Q: The target is a HicB family antitoxin from a type II toxin-antitoxin system: MIEAKKLHLPVLVEKDEDDLFVVECPLLRGCYTQGKTLDEALKNIHEVIELCLEEQKEEIVEQLDAIQEFSYHVVSVEI

The starting design is an 83-residue minibinder: SEEARLLGQVATIEQRLDEVQAMIEQNIAEGKDPEEIGKIAAYRNTLAKKAEEAKGLTVREMRRSVKYMTDNIDLLVRLLKAQ

The predicted pose of the binder on its target:
Amino acid sequence: MIEAKKLHLPVLVEKDEDDLFVVECPLLRGCYTQGKTLDEALKNIHEVIELCLEEQKEEIVEQLDAIQEFSYHVVSVEI
Amino acid sequence: SEEARLLGQVATIEQRLDEVQAMIEQNIAEGKDPEEIGKIAAYRNTLAKKAEEAKGLTVREMRRSVKYMTDNIDLLVRLLKAQ
């Protein structure tokens, strides 16, 4: 049986007031793109992730082996 | 105007995408890895579509789109040179 290793990478999604989705994978350098819909943006970021991994796979595998948990939190500050 | 400047940057992006296509064709002619080149070519085509669409964006949207497309083109160029 041949089984490919599956990487689970976090993405951050921002939707601007014109409904354009900006999506980024923060663990990979320069790994971000846009889409007119969330589905398009997620499809595009999947492609960019694969391209970025061609440069960064060895670094990210070592980094991910050290990570035990991903989580998301919002911090509020006065400006 | 900022709109005219950004449209000029979109035109530069389109020119760079043509150059990326020429690099893709050269790598194919040199017998480089077809699976990796195929992924690069597919995303290059996605960027070409996004560049055309960017001409109809607001100034704010166009500014953001120019930035990411430029960074993505830089990525494609680096991958093609590393072949």

How does it sit?

A: Its second and third helices lie across a target helix and the neighbouring strands. Binder Tyr43 and Leu79 meet target Leu51, binder Tyr68 rests on a strand, and binder arginines pair with acidic residues at either end. All structures and binding effects here are computed estimates, which experiments would have to confirm.

Q: What happens with Thr46→His and Leu75→Arg in the binder?

A: Thr46 grazes target Asn44 and Glu47, while Leu75 rests against target Cys52 and Glu55. The pair is predicted to be severely damaging, leaving no reliable binding pose. Crowding or a buried charge could be responsible, but neither mutation can be blamed alone.

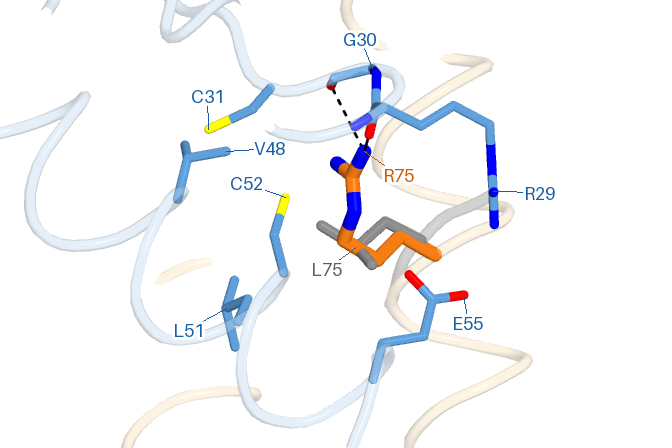
Leu75→Arg, with the old side chain gray, the new one orange, and target residues including Leu51, Cys52 and Glu55 blue. The close-ups each come from a single predicted structure, whose polar contacts are dashed; some don't hold up in repeat predictions, and the text doesn't count them.

Q: Lys50 forms a salt bridge with target Glu40. What about Lys50→Gln?

A: It is expected to help, and this variant becomes the parent sequence, the basis for further comparisons. Glutamine hydrogen-bonds to target Thr33 and Gln34, including the latter's backbone. An amide both donates and accepts hydrogen bonds, which probably suits this strand.

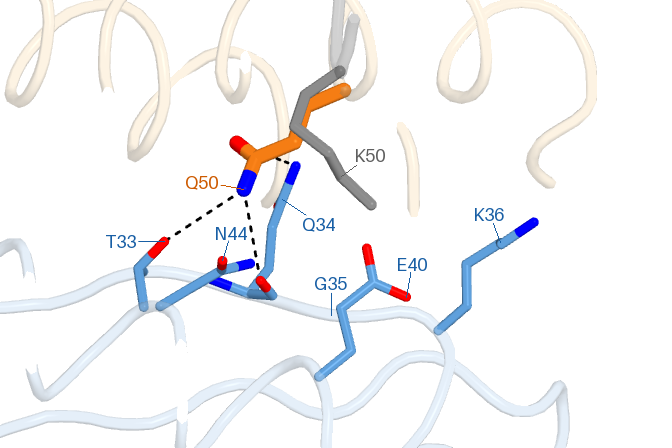
Lys50→Gln beside target Thr33, Gln34 and Glu40.

Q: And Leu79→Trp?

A: Leu79 lies against target Leu51, Glu54 and Glu55. The mutation is predicted to be harmful. Tryptophan loses the Glu55 contact, suggesting that its broad ring fits this helix less well.

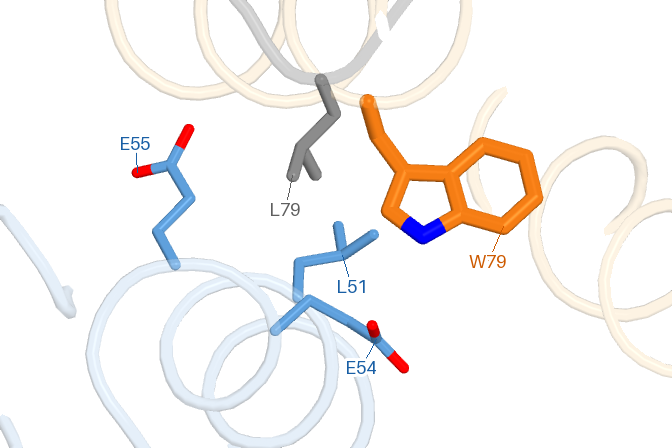
Leu79→Trp beside target Leu51, Glu54 and Glu55.

Q: Leu75 now only brushes target Val48, Leu51, Cys52 and Glu55. How does Leu75→Met fare?

A: It is predicted to be tolerated, without gain. Flexible methionine settles against Leu51 and Cys52, but the closer contact brings no evident benefit, so leucine stays.

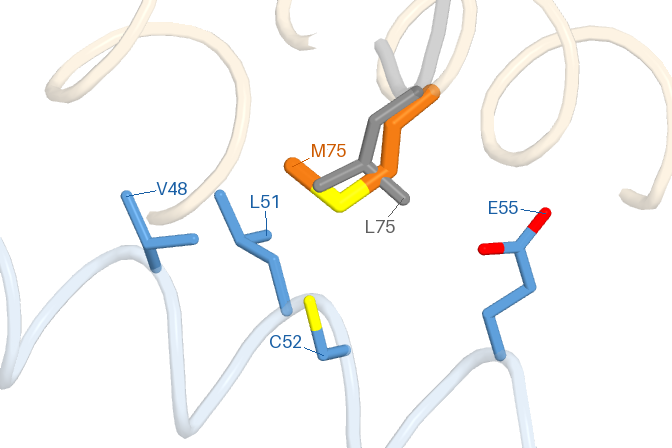
Leu75→Met among target Val48, Leu51, Cys52 and Glu55.

Q: What about its neighbour, with Leu76→Trp?

A: Leu76 scarcely reaches target Leu51. Tryptophan is expected to hurt badly, and no dependable complex emerges. There may be too little room for its ring.

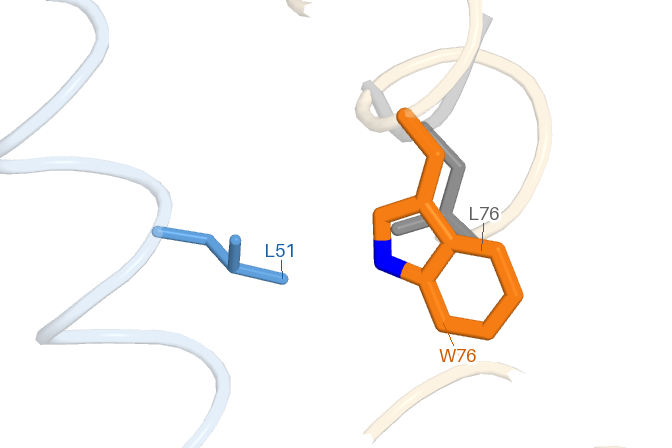
Leu76→Trp near target Leu51.

Q: Tyr43 hydrogen-bonds to target Thr33 and lies against Asn44, Glu47, Val48 and Leu51. What does Tyr43→Trp do?

A: It is predicted to be very harmful, with no convincing placement of the binder. Tryptophan is bulkier and lacks the hydroxyl, so it probably cannot bridge the target's strand and helix as tyrosine does.

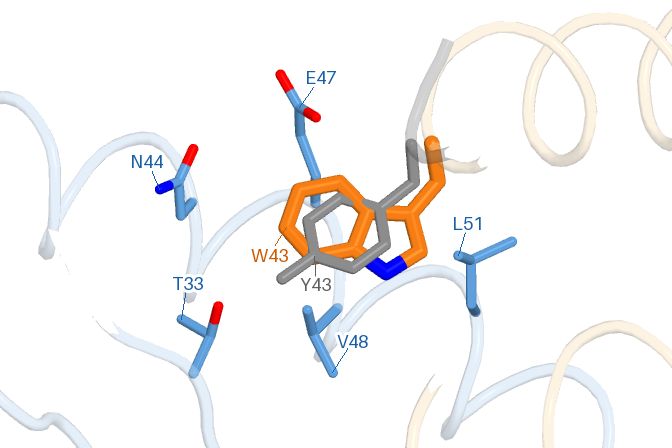
Tyr43→Trp among target Thr33, Glu47, Val48 and Leu51.

Q: And Tyr43→Gln, at that same site?

A: Glutamine is expected to hurt, though less severely. It retains only the contact with target Leu51, so a slimmer polar side chain seems a poor substitute for the ring and its hydroxyl.

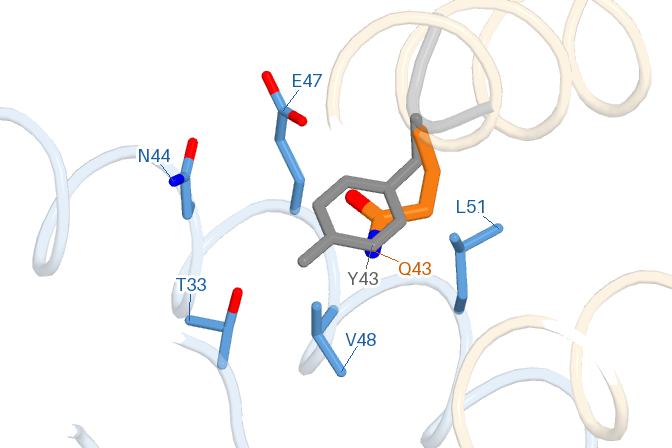
Tyr43→Gln among target Thr33, Glu47, Val48 and Leu51.

Q: Ser65 hydrogen-bonds to target Gln34. What follows from Ser65→Leu?

A: The swap is predicted to be harmless but is not kept. Leucine leans on Gln34, and that packing may offset the lost hydrogen bond.

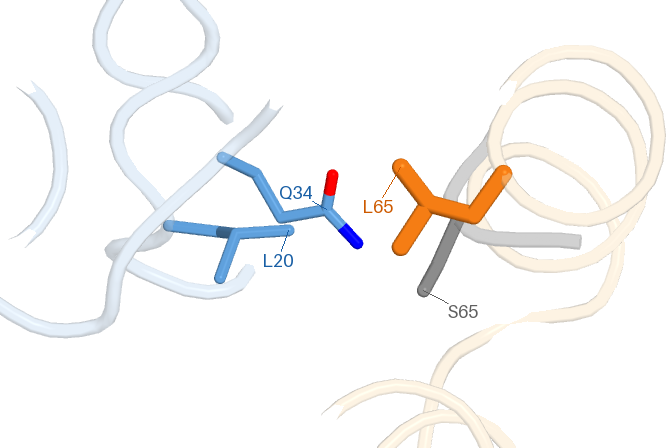
Ser65→Leu near target Leu20 and Gln34.

Q: How about Glu36→Leu?

A: Binder Glu36 presses against target Glu54, bringing negative charges together. Leucine is predicted to be advantageous and joins the parent sequence. It preserves the contact, presumably without the repulsion, and binder Lys39 gains a salt bridge to target Glu50.

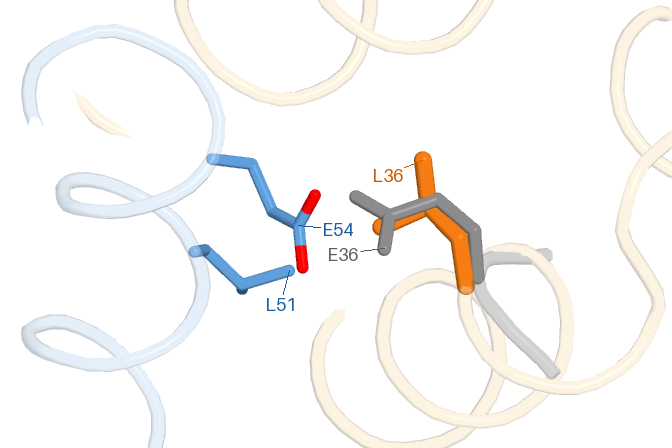
Glu36→Leu beside target Leu51 and Glu54.

Q: What do Met62→Lys and Tyr68→Ile do together?

A: Met62 has no lasting target contact, while Tyr68 touches target Val22 and Tyr32. The combination is predicted to be helpful, and both are carried forward. Lys62 also stays clear, whereas Ile68 keeps tyrosine's contacts and adds target Thr33 and Gln34. A compact, branched side chain may fit the strands better, though this variant alone cannot assign credit.

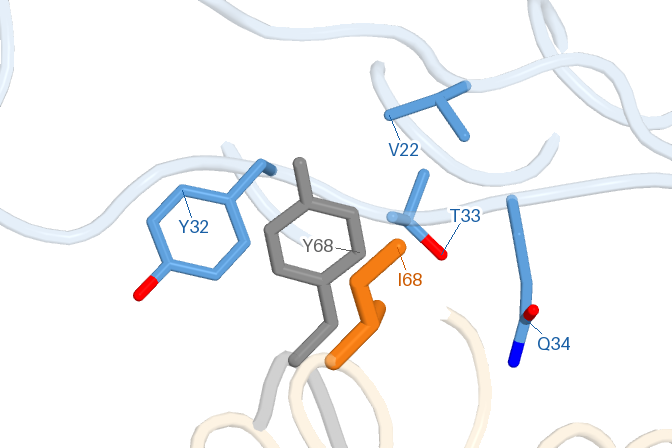
Tyr68→Ile against target Val22, Tyr32, Thr33 and Gln34.

Q: And Ser65→Glu with Leu79→Arg?

A: Ser65 bonds to target Gln34, and Leu79 covers target Leu51, Glu54 and Glu55. These mutations are expected to hurt greatly, yielding no trustworthy pose. Extra negative charge near an acidic target, or the loss of nonpolar packing, could explain it.

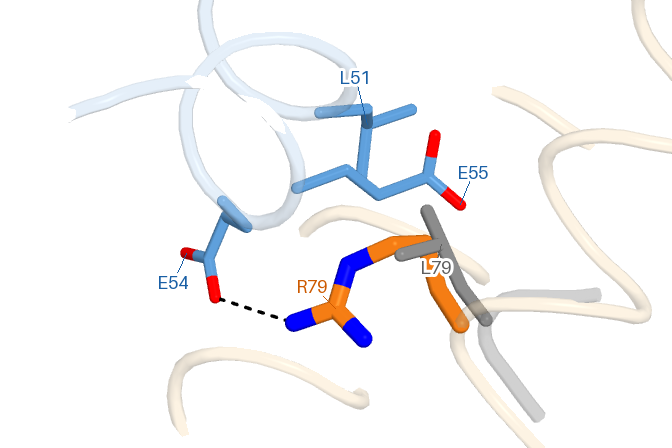
Leu79→Arg beside target Leu51, Glu54 and Glu55.

Q: What about Tyr43→Asp with Leu79→Phe?

A: Both original residues touch the target helix around Leu51, and Tyr43 also bonds to target Thr33. The variant is predicted to be highly damaging, with no credible docking. Aspartate removes the ring and puts a like charge near target Glu47, a plausible cause, although phenylalanine may contribute.

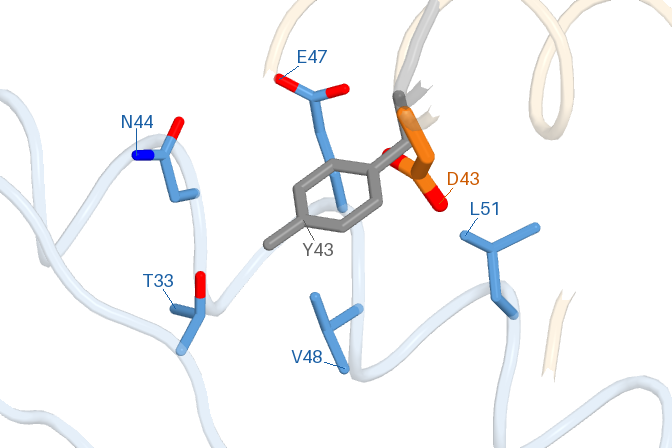
Tyr43→Asp with target Thr33, Glu47, Val48 and Leu51.

Q: Lys62 has no steady partner on the target. What if Lys62→Met reverts it?

A: The reversal is predicted to be neutral, and methionine likewise stays out of contact. This points to Ile68 as the source of the earlier paired gain. The parent sequence keeps Lys62.

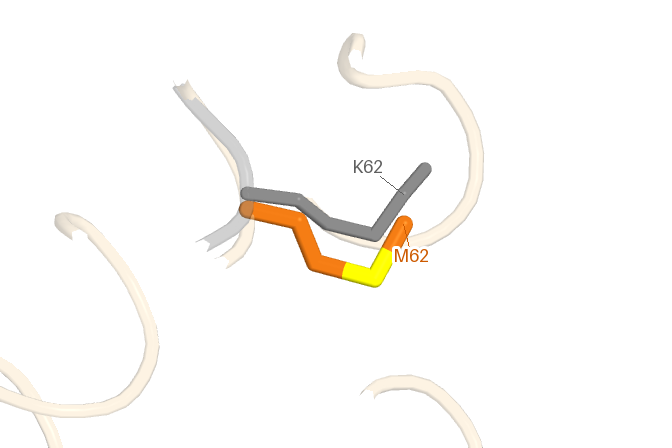
Lys62→Met, with no target residue close enough to draw.

Q: How do Arg60→Lys and Arg64→Val fare?

A: Arg60 pairs with target Asp16 and touches Glu17; Arg64 pairs with target Glu14 and Asp16 and touches Val22. Together the mutations are predicted to be tolerated, but are not adopted. Lys60 forms a salt bridge with Glu17, while Val64 only skims Val22. The lost bridges may be worth little, as is common where water competes for the charges.

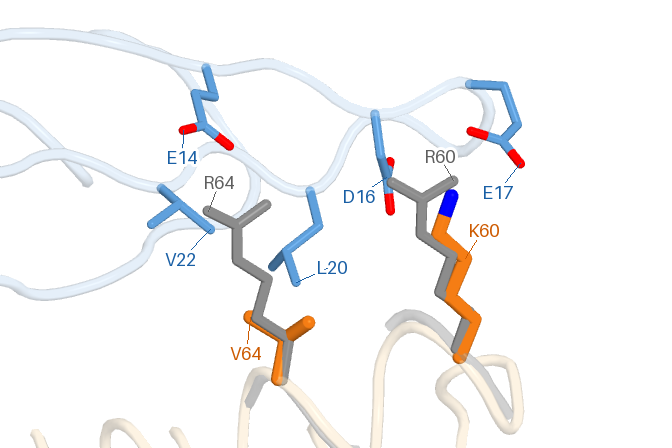
Arg60→Lys and Arg64→Val near target Glu14, Asp16, Glu17 and Val22.

Q: Gln50 hydrogen-bonds to target Thr33 and Gln34. What does Gln50→Asn do?

A: It is predicted to be harmless, though glutamine stays. The shorter amide still touches Gln34 but loses the hydrogen bonds, so those bonds alone may not explain glutamine's advantage over lysine.

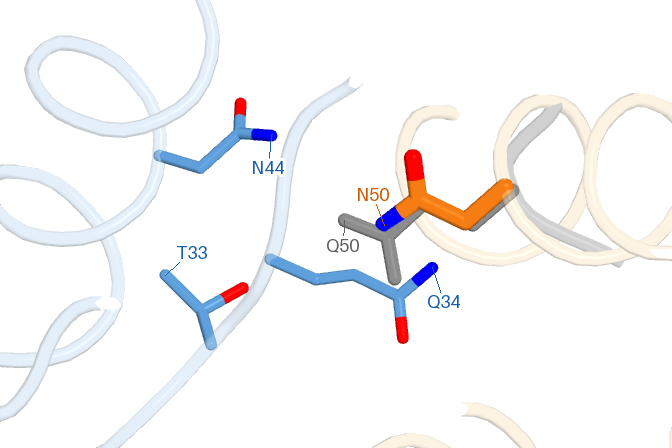
Gln50→Asn near target Thr33, Gln34 and Asn44.

Q: And Leu79→Trp in the current parent sequence?

A: Leu79 still meets target Leu51, Glu54 and Glu55. Here tryptophan is predicted to be strongly damaging. It contacts target Leu51 and Cys52 but leaves the glutamates, again suggesting a mismatch in shape.

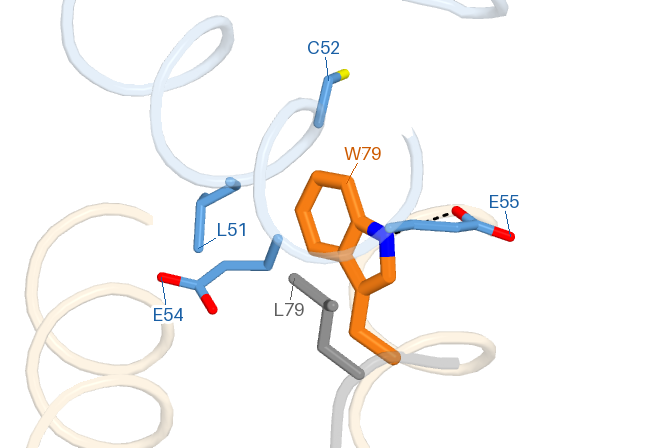
Leu79→Trp beside target Leu51, Cys52, Glu54 and Glu55.

Q: What about Glu61→Asn with Asp71→Phe?

A: Glu61 lies along target Asp16 to Leu20, bonding to the loop's backbone despite nearby like charges. Asp71 touches and hydrogen-bonds to target Tyr32. The pair is expected to hurt. Asn61 bonds to Asp16 and touches Leu20, while Phe71 meets Tyr32 without a hydrogen bond. Bonds lost at either site may outweigh the reduced repulsion.

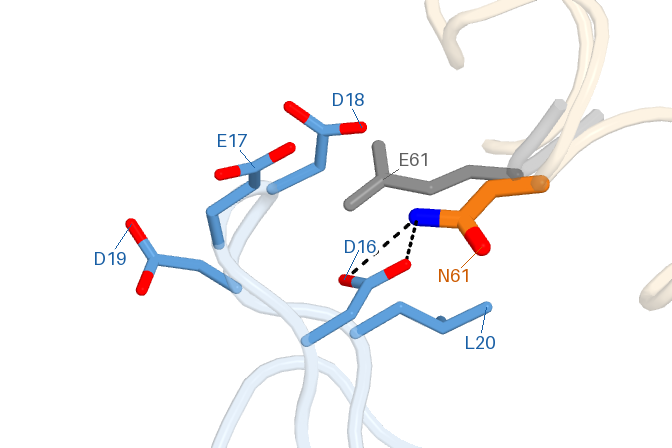
Glu61→Asn beside target Asp16, Glu17, Asp18, Asp19 and Leu20.

Q: Leu57, in a binder loop, rests on target Asp19. How about Leu57→His?

A: Histidine is predicted to be tolerated, with no benefit to carry forward. It merely grazes target Leu20, so the original contact probably matters little.

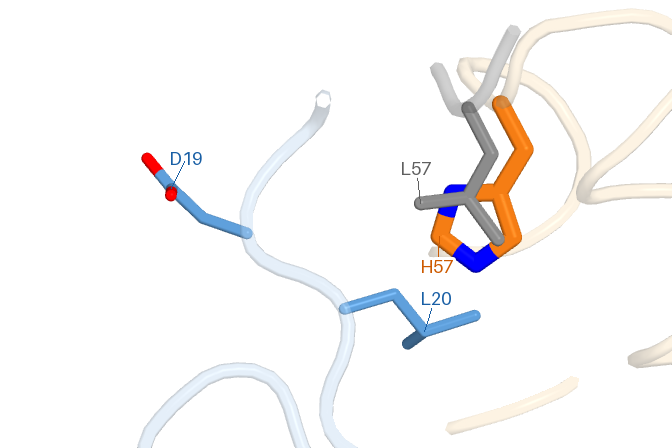
Leu57→His near target Asp19 and Leu20.

Q: Lys39 has its salt bridge with target Glu50. What does Lys39→Ser do?

A: It is expected to neither help nor hurt, and lysine remains. Serine loses the bridge and hardly reaches target Leu51, suggesting that this charge pair is dispensable.

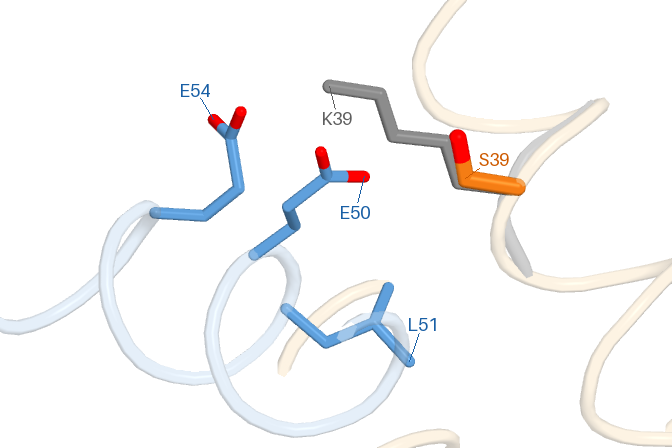
Lys39→Ser near target Glu50, Leu51 and Glu54.

Q: Which design is best overall?

A: The one carrying Glu36→Leu, Lys50→Gln, Met62→Lys and Tyr68→Ile, predicted to be far better than the start and with a confidently modelled interface: SEEARLLGQVATIEQRLDEVQAMIEQNIAEGKDPELIGKIAAYRNTLAKQAEEAKGLTVREKRRSVKIMTDNIDLLVRLLKAQ

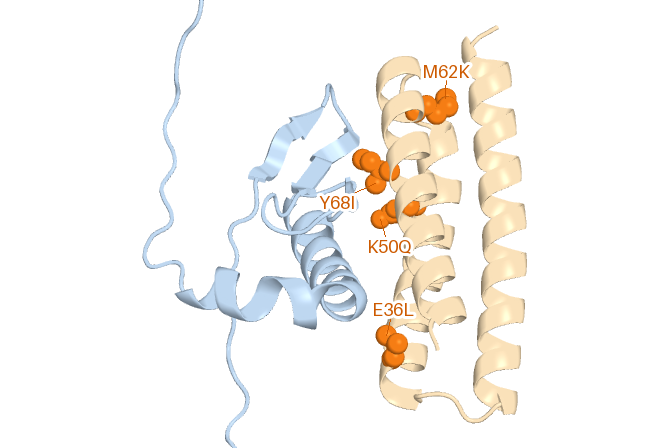
The final complex, with the target pale blue, the binder pale orange and the side chains that differ from the start as orange spheres.

Q: So what does this target want from a binder?

A: The predictions favor a close fit around target Leu51 and along the strand from Tyr32 to Gln34. On the binder, that means tyrosine at 43 to span helix and strand, leucine at 79, and compact isoleucine at 68. They also favor a neutral amide at 50 and nonpolar leucine at 36, facing target Glu54. The hydrogen bonds from binder Glu61 and Asp71 look worth keeping, though their separate roles are unresolved.

Although the target surface is acidic, the salt bridges from binder positions 39 and 64 appear replaceable. The predictions argue against tryptophan at 43, 76 or 79 and glutamate at 36, and, less certainly because the evidence comes from paired mutations, against charged side chains at 43, 75 or 79.